Antibody Fv variants against a bacterial antibiotic biosynthesis monooxygenase

The site on this bacterial antibiotic biosynthesis monooxygenase poses a problem of mixed chemistry. Its helices and strands present leucine, isoleucine, proline and phenylalanine side chains among arginines and glutamines, so a binder has to cover nonpolar surface while leaving polar groups with water or a suitable partner.

The target sequence is: MYGLIGKMRATRGQRDAMMDVLLASTGAMPGCLSYIIATDPADADAIWVTEVWTDQASHKASLQLPEVQAAIAKARPIIAGFEFQVETHPVGGFGLPAPEKGS

The starting Fv is: VH: EVQLVESGGGLVQPGRSLRLSCTASGFTITNAWMSWVRQAPGKGLEWVAEIINNPLIYHTEYAESVKGRFTISRDDSKSIVYLQMNSLRTEDTALYYCTRAPLPDPNKDSDDDEYKQVWGKGTTVTVSS VL: DIQMTQSPSSVSASVGDRVTITCRASQSIDIFLNWYQQKPGKAPKLLIYAADDLESGVPSRFSGSGSGTDFTLTISSLQPEDFASYFCQQYDDPPFTFGGGTKVEME

Predicted complex (target, then binder):
């Protein structure tokens, strides 16, 4: 599994608008196992995005989906920056598919 | 210090190709909207293309006048943004600027370059027979 | 494409004058408009973003107003360093088009 944890900043006062645009565009994405958008309780302009994908290729393909691109275009004027980005290798957890048992 | 330096301009004939480079220093281009803007001699500004490509977001966009002919790309290991210009026309003659979008500064009095829009000095492309 | 119609194309003014420049968008761009200043041989400099927010370090004699389709840049009292060209740019929807520019020159 391929994971991402990132922090995005909206322009001042636009965090709720940015979340609304991003949430409206989270449809079915092939290979997406989890996609969580959360507010930062200490920073009124920041959101966190936590993602889990079957593989990196599925994540890269999702960035080219027309509906994802349309959401990015709508959000473009209110995205201020990207402050934190980490790739992870998820091994499982509640809410994710069970890992394959060793054979 | 935050800087953008463009290179690769020159004199070329119509129908030929050039690749422009924009070398960035003092910041991570992955985290910024990077753009090309051009200005024909004695004329106004024309937005050409933009890119952001990090693990959370991928976006490229082009002006209609260059769509299908120009490609914006980047190499994060070298901190370079490219503009590949194919099938050049005389109307593509311009000074080409590389830019980084500004960031909102929570302390509006800050002179910090990391929050300001950044422009390079430009590189000149002349398309002439 | 959103067309940005900027007027006037030039204005002759003296130090101390109030200068007003307008931009009209062919469709609503909400508040997503930048104003730039460009001096000869130099790259453009962002003055105002989001229609009315001054960029850090820009003098308070510059102000922006408007929303939707009609926008105004005002220089309340022109200074010698303000003789330059000024451009609006929309950033609501790609392509992020510029206005044609306004040259502010000494009378």

All structures and outcomes here are computed, with each verdict resting on how a predicted interface scores rather than on an experiment. Numbering is sequential along each chain. Binder residues are marked VH or VL, and residues without a chain label belong to the target.

Round 1 makes the edit VH Pro55→Gly in CDR-H2, where the proline rests against target Leu4 and forms a backbone hydrogen bond to target His59. The variant scores above the start and becomes the current lead. Glycine keeps the hydrogen bond and gives up the Leu4 contact. Elsewhere, VH His59 settles against Gln69, and VH Lys108 no longer sits near the like charge of Arg12. Glycine's backbone freedom may let the loop seat more comfortably.

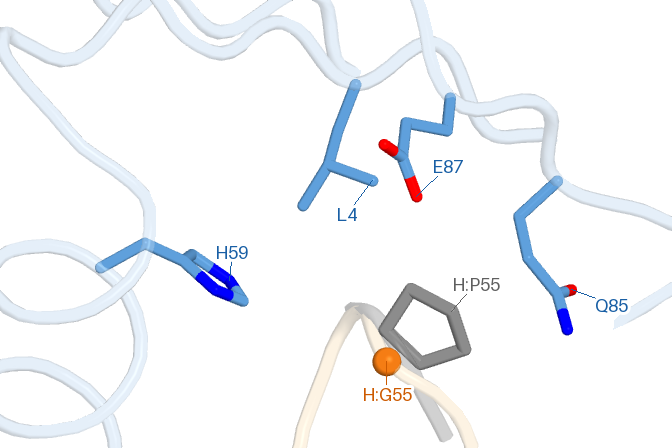
VH Pro55→Gly near target Leu4, His59 and Gln85, with the old residue in gray, the new one in orange and target residues in blue. Only one of the repeated predictions is pictured each time, with dashes for its possible hydrogen bonds; a bond that most other predictions lack is treated as absent in the text.

Round 2 combines VH Asn54→Leu + VH His59→Ser. The asparagine makes a backbone hydrogen bond to Gln85, while the histidine hydrogen-bonds to Gln69 and lies against Gln69, Ile72 and Ala73. The pair is predicted to bind far worse and is dropped. No reliable pose emerges. Serine is probably too short to replace the histidine along the target helix, although either edit could be responsible.

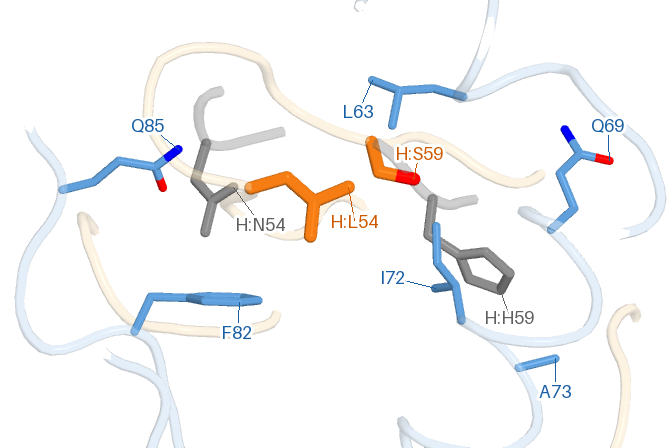
VH Asn54→Leu + VH His59→Ser, with target Gln69, Ile72, Ala73, Phe82 and Gln85.

In round 3, VH Trp33→Lys replaces a CDR-H1 ring that lies against Arg76. The modelled interaction gets much weaker, and the tryptophan stays. The Fv cannot be placed with confidence. An indole offers arginine a broad, electron-rich face, whereas lysine would remove that face and bring a second positive charge close.

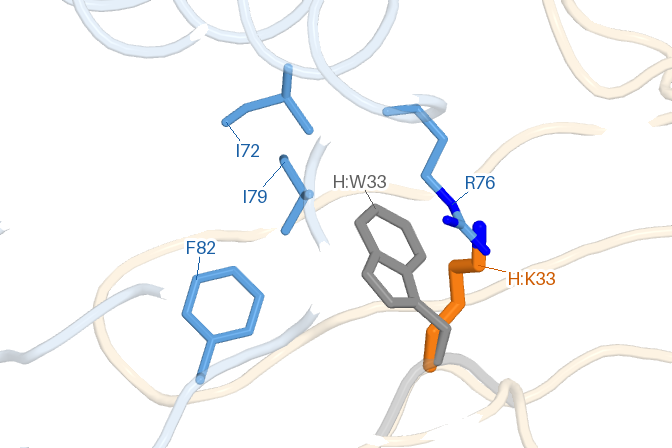
VH Trp33→Lys laid onto the earlier design's pose, with target Ile72, Arg76, Ile79 and Phe82.

Round 4 tests VH Glu50→Ala + VL Tyr91→Pro. The glutamate forms a salt bridge with Arg76, and the CDR-L3 tyrosine contacts Pro77. This variant scores far below the current lead and is set aside. Its binding geometry is uncertain. Losing the counter-charge to Arg76 and losing the ring against Pro77 are both plausible costs, which this round cannot separate.

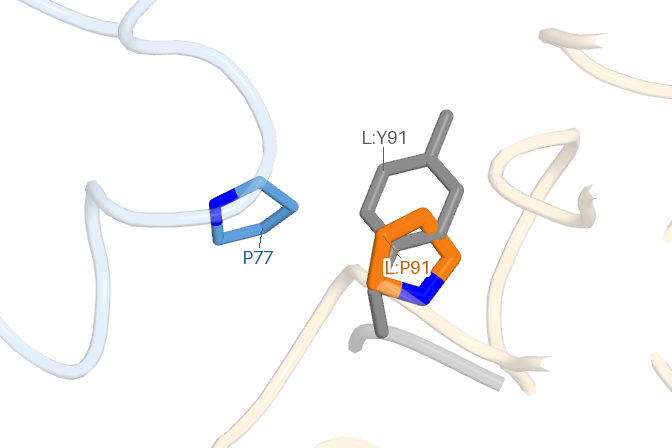
VL Tyr91→Pro laid onto the earlier design's pose, beside target Pro77.

Round 5 introduces VH Ala101→Asp in CDR-H3, where alanine only grazes Arg76. The edit is expected to reduce affinity and is not kept. The aspartate nevertheless forms a salt bridge with Arg76. Because that arginine already has VH Glu50 as a partner, a second carboxylate may gain too little to repay the cost of shedding its water.

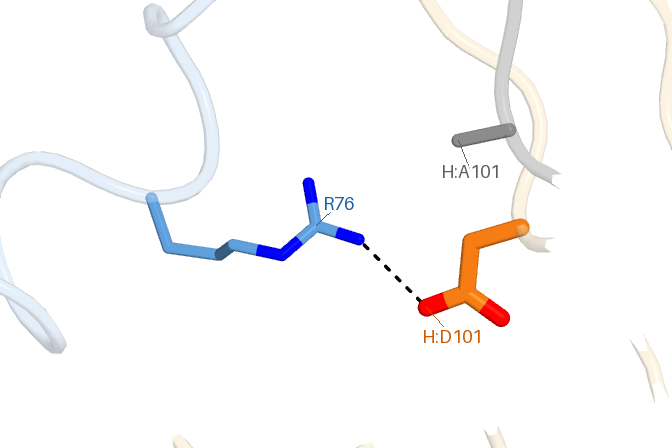
VH Ala101→Asp beside target Arg76.

Round 6 returns to the indole against Arg76 with VH Trp33→Gln. The change is predicted to be severely damaging, so the lead is unchanged. Again there is no dependable pose. Glutamine is neutral, so charge repulsion cannot account for both results at this position, and loss of the large aromatic surface is the likelier common cause.

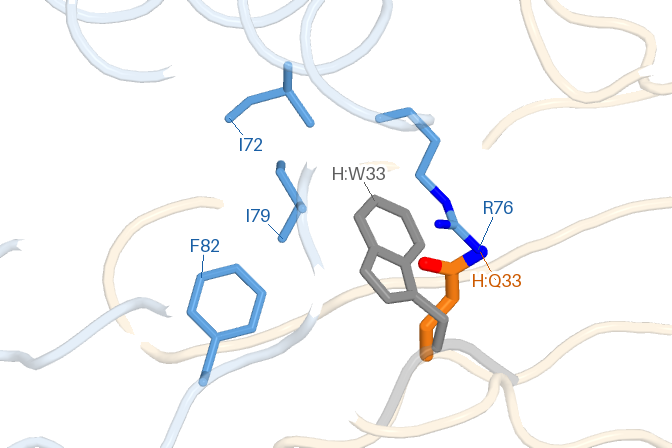
VH Trp33→Gln laid onto the earlier design's pose, with target Ile72, Arg76, Ile79 and Phe82.

In round 7, VH Leu56→Tyr alters a CDR-H2 side chain that touches the strand residues Gly6 and Phe82. The variant is predicted to bind worse, and leucine is retained. Tyrosine contacts Leu4, Gly6 and Gln85, while the hydrogen bond from VH Gly55 to target His59 disappears. The longer, stiffer side chain may fit this surface less well and displace the loop.

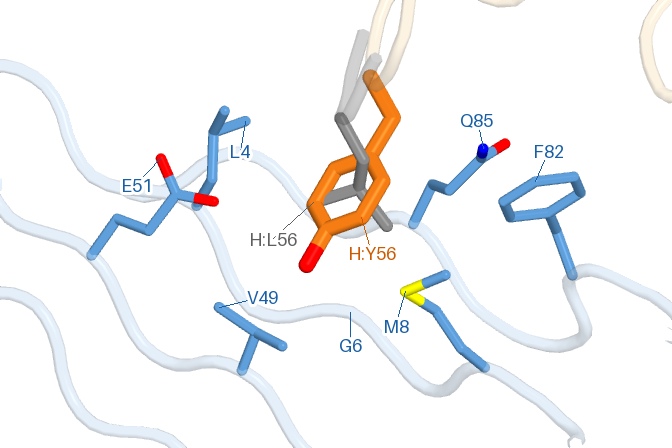
VH Leu56→Tyr among target Leu4, Gly6, Met8, Phe82 and Gln85.

Round 8 makes VH Gly55→Ala, adding a methyl group to the residue whose backbone bonds to target His59. It scores far below the current lead, which keeps its glycine. No trustworthy pose is available. The loop may favor a backbone shape that glycine adopts most easily, but the contacts do not explain why proline supports a defined pose here and alanine does not.

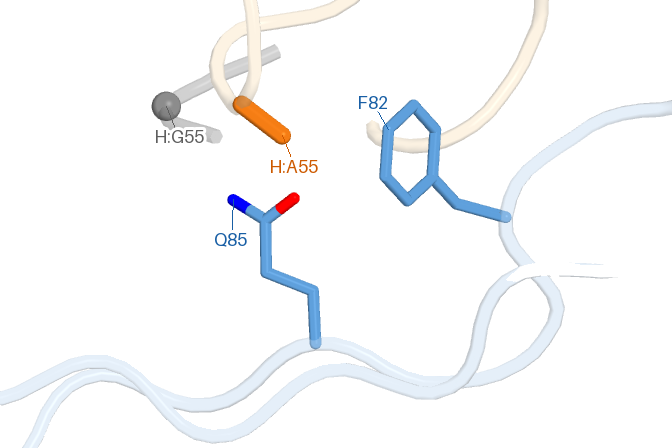
VH Gly55→Ala, with target Phe82 and Gln85.

Round 9 pairs VH Pro104→Tyr + VL Pro94→Tyr. The CDR-H3 proline touches Ala80, and the CDR-L3 proline has no consistent contact with the target. Together the edits are expected to enhance affinity, and both enter the current lead. VL Tyr94 lies against Ala73 and Arg76, while VH Tyr104 only brushes Thr11 and Ala80. VH Asp105 gains a salt bridge with Arg9 and VH Pro106 meets Arg12, although VH Gly55 loses its bond to target His59. The benefit could come from added aromatic cover on the helix, from a rearranged CDR-H3, or from both.

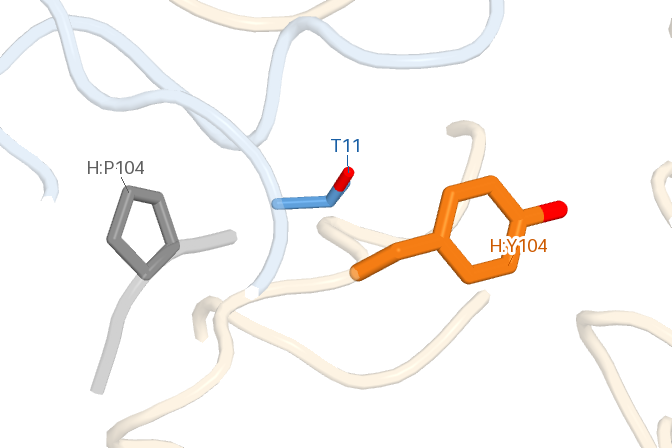
VH Pro104→Tyr near target Thr11, with the old binder laid onto the new pose.

Round 10 tries VH Asn107→Pro at a CDR-H3 position in glancing contact with Arg9 and Asp45. The edit is predicted to be tolerated, with no clear gain, and is not carried forward. Proline sits against Arg9, VH Asn54 makes a backbone hydrogen bond to Gln85, VH Leu56 reaches Leu4 and VH Asp105 touches Thr11. The salt bridge to Arg9 and the VH Pro106 contact with Arg12 are lost, so gains and losses appear to cancel.

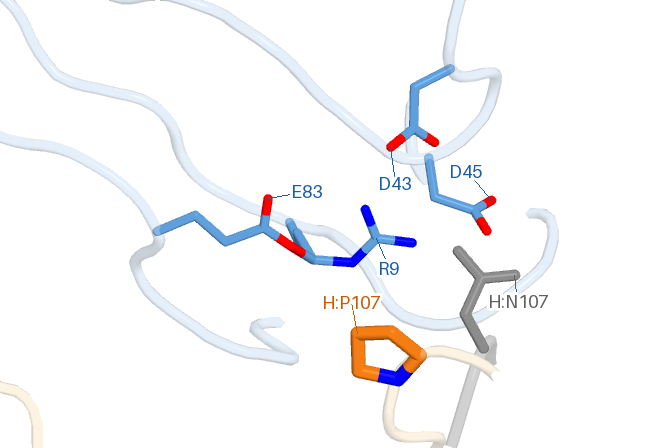
VH Asn107→Pro, with target Arg9, Asp43, Asp45 and Glu83.

Round 11 applies VH Glu50→Trp + VH Pro106→Trp, replacing the salt-bridge partner of Arg76 and a proline that contacts Thr11 and Arg12. The modelled interaction becomes far weaker, and neither edit is kept. The complex has no well-defined arrangement. As in round 4, removal of VH Glu50 is a likely contributor, but the second bulky ring could also disrupt the fit.

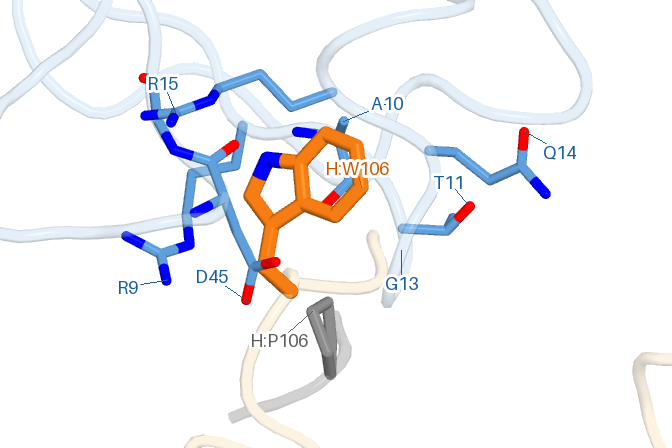
VH Pro106→Trp laid onto the earlier design's pose, with target Arg9, Thr11, Gln14 and Asp45.

In round 12 the edits are VH Leu56→Phe + VL Tyr91→Lys. In the current lead, the leucine touches Met8 and Phe82, and the tyrosine rests on Pro77. The variant is predicted to bind much worse and is discarded. The Fv shifts on the target, leaving VH Phe56 against Lys74 and VL Lys91 without a stable partner. VH His59 loses its hold on Gln69, and the VH Asp105 salt bridge with Arg9 breaks. One or both original side chains probably help fix the binder's orientation.

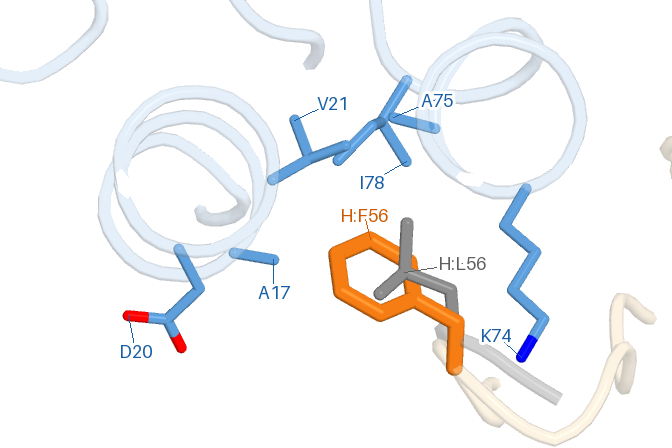
VH Leu56→Phe near target Val21, Lys74, Ala75 and Ile78, with the old binder laid onto the new pose.

Round 13 makes VH Leu103→Ile, where the CDR-H3 leucine contacts Ala80. The variant scores about level with the current lead, which stays in place. Isoleucine keeps the Ala80 contact, and VH Asn54 picks up its backbone bond to Gln85. This small nonpolar contact seems insensitive to where the side chain branches.

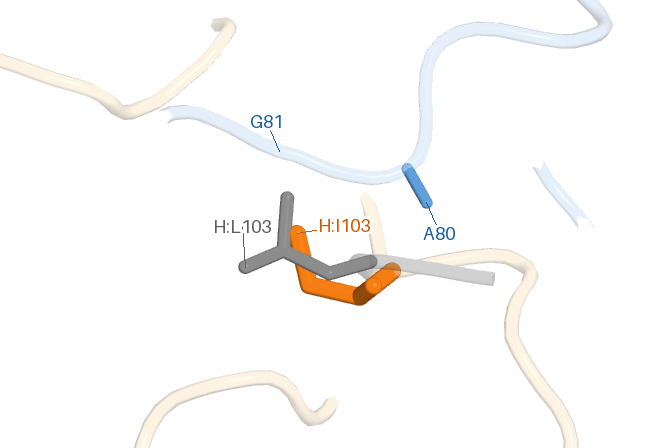
VH Leu103→Ile beside target Ala80 and Gly81.

Round 14 changes only the ring against Pro77, through VL Tyr91→Arg. The edit is expected to reduce affinity sharply, and tyrosine remains. The prediction gives no reliable placement. Aromatic faces pair well with proline rings, and a flexible cation would give up that pairing while adding positive charge near Arg76. The same reasoning fits the lysine of round 12.

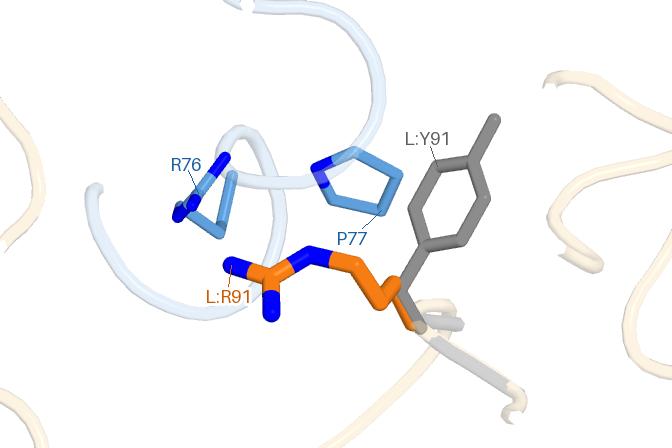
VL Tyr91→Arg laid onto the earlier design's pose, with target Arg76 and Pro77.

In round 15, VL Phe32→Tyr adds a hydroxyl to the CDR-L1 ring that covers Pro77 and Ile78. Predicted binding is essentially unchanged, and the lead keeps phenylalanine. Tyrosine preserves both contacts, though the VH Asp105 salt bridge with Arg9 is lost. The ring common to both residues probably does the work.

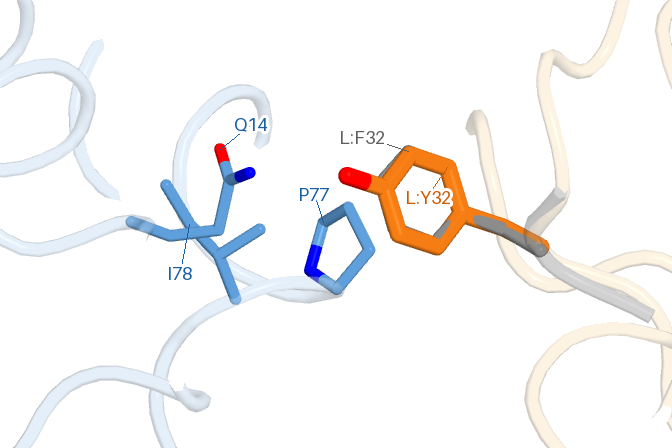
VL Phe32→Tyr, with target Gln14, Pro77 and Ile78.

Round 16 tests VH Tyr58→Thr in CDR-H2. The tyrosine leans on Leu63 and Gln64 and makes a backbone hydrogen bond to Gln69. The edit is predicted to be advantageous and joins the current lead. Threonine retains the backbone bond but neither of the ring's contacts. VH Leu56 moves from Met8 and Phe82 to Leu4, Gly6 and Gln85, and VH Asp105 loses its salt bridge with Arg9. The smaller side chain may let the loop settle better against the strands, although the contacts alone do not establish this.

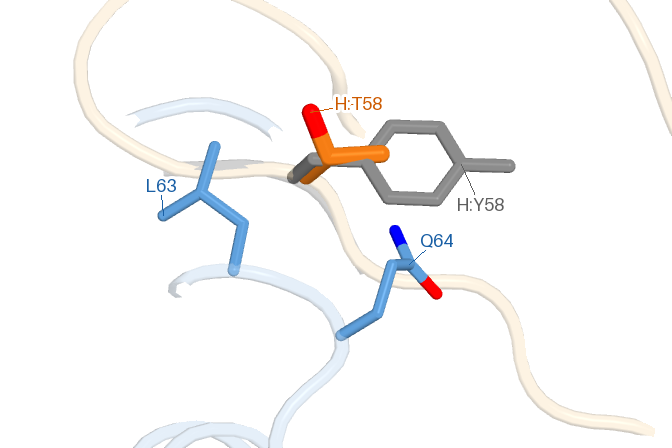
VH Tyr58→Thr beside target Leu63 and Gln64.

The best design overall carries VH Pro55→Gly + VH Tyr58→Thr + VH Pro104→Tyr + VL Pro94→Tyr. It scores far above the start, and its interface is predicted with confidence.

Its sequence is: VH: EVQLVESGGGLVQPGRSLRLSCTASGFTITNAWMSWVRQAPGKGLEWVAEIINNGLITHTEYAESVKGRFTISRDDSKSIVYLQMNSLRTEDTALYYCTRAPLYDPNKDSDDDEYKQVWGKGTTVTVSS VL: DIQMTQSPSSVSASVGDRVTITCRASQSIDIFLNWYQQKPGKAPKLLIYAADDLESGVPSRFSGSGSGTDFTLTISSLQPEDFASYFCQQYDDYPFTFGGGTKVEME

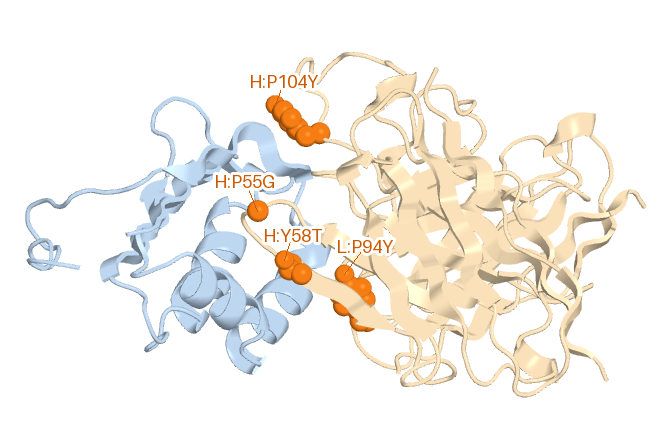
The whole final complex, with the target in pale blue, the binder in pale orange and side chains that differ from the start as orange spheres.

The predictions favor a binder that surrounds target Arg76 and Pro77 with aromatic rings and supplies a single counter-charge. VH Trp33, VL Tyr94 and VL Phe96 flank the arginine, VH Glu50 pairs with it, and VL Tyr91 and VL Phe32 cover the proline. The evidence is firmest for VH Trp33 and VL Tyr91, which are each replaced alone, whereas the value of VH Glu50 and VL Tyr94 is inferred from paired edits.

In CDR-H2, the favored side chains are compact: glycine at VH 55, leucine at VH 56 and threonine at VH 58. Around them, VH Ile52 and VH Ile57 cover Phe82, VH His59 hydrogen-bonds to Gln69, and VH Asn31 of CDR-H1 bonds to Gln85 and the Phe82 backbone. CDR-H3 contacts vary more between models. In the best design, VH Tyr104 hydrogen-bonds to Arg9 and touches Glu83, while VH Lys108 pairs with Asp45 despite lying near Arg9.

Isoleucine at VH 103 and tyrosine at VL 32 are predicted to be tolerated. The models argue against replacing VH Trp33 or VL Tyr91 with flexible polar or cationic side chains, adding a second acid beside Arg76 at VH 101, and enlarging VH Gly55 or VH Leu56.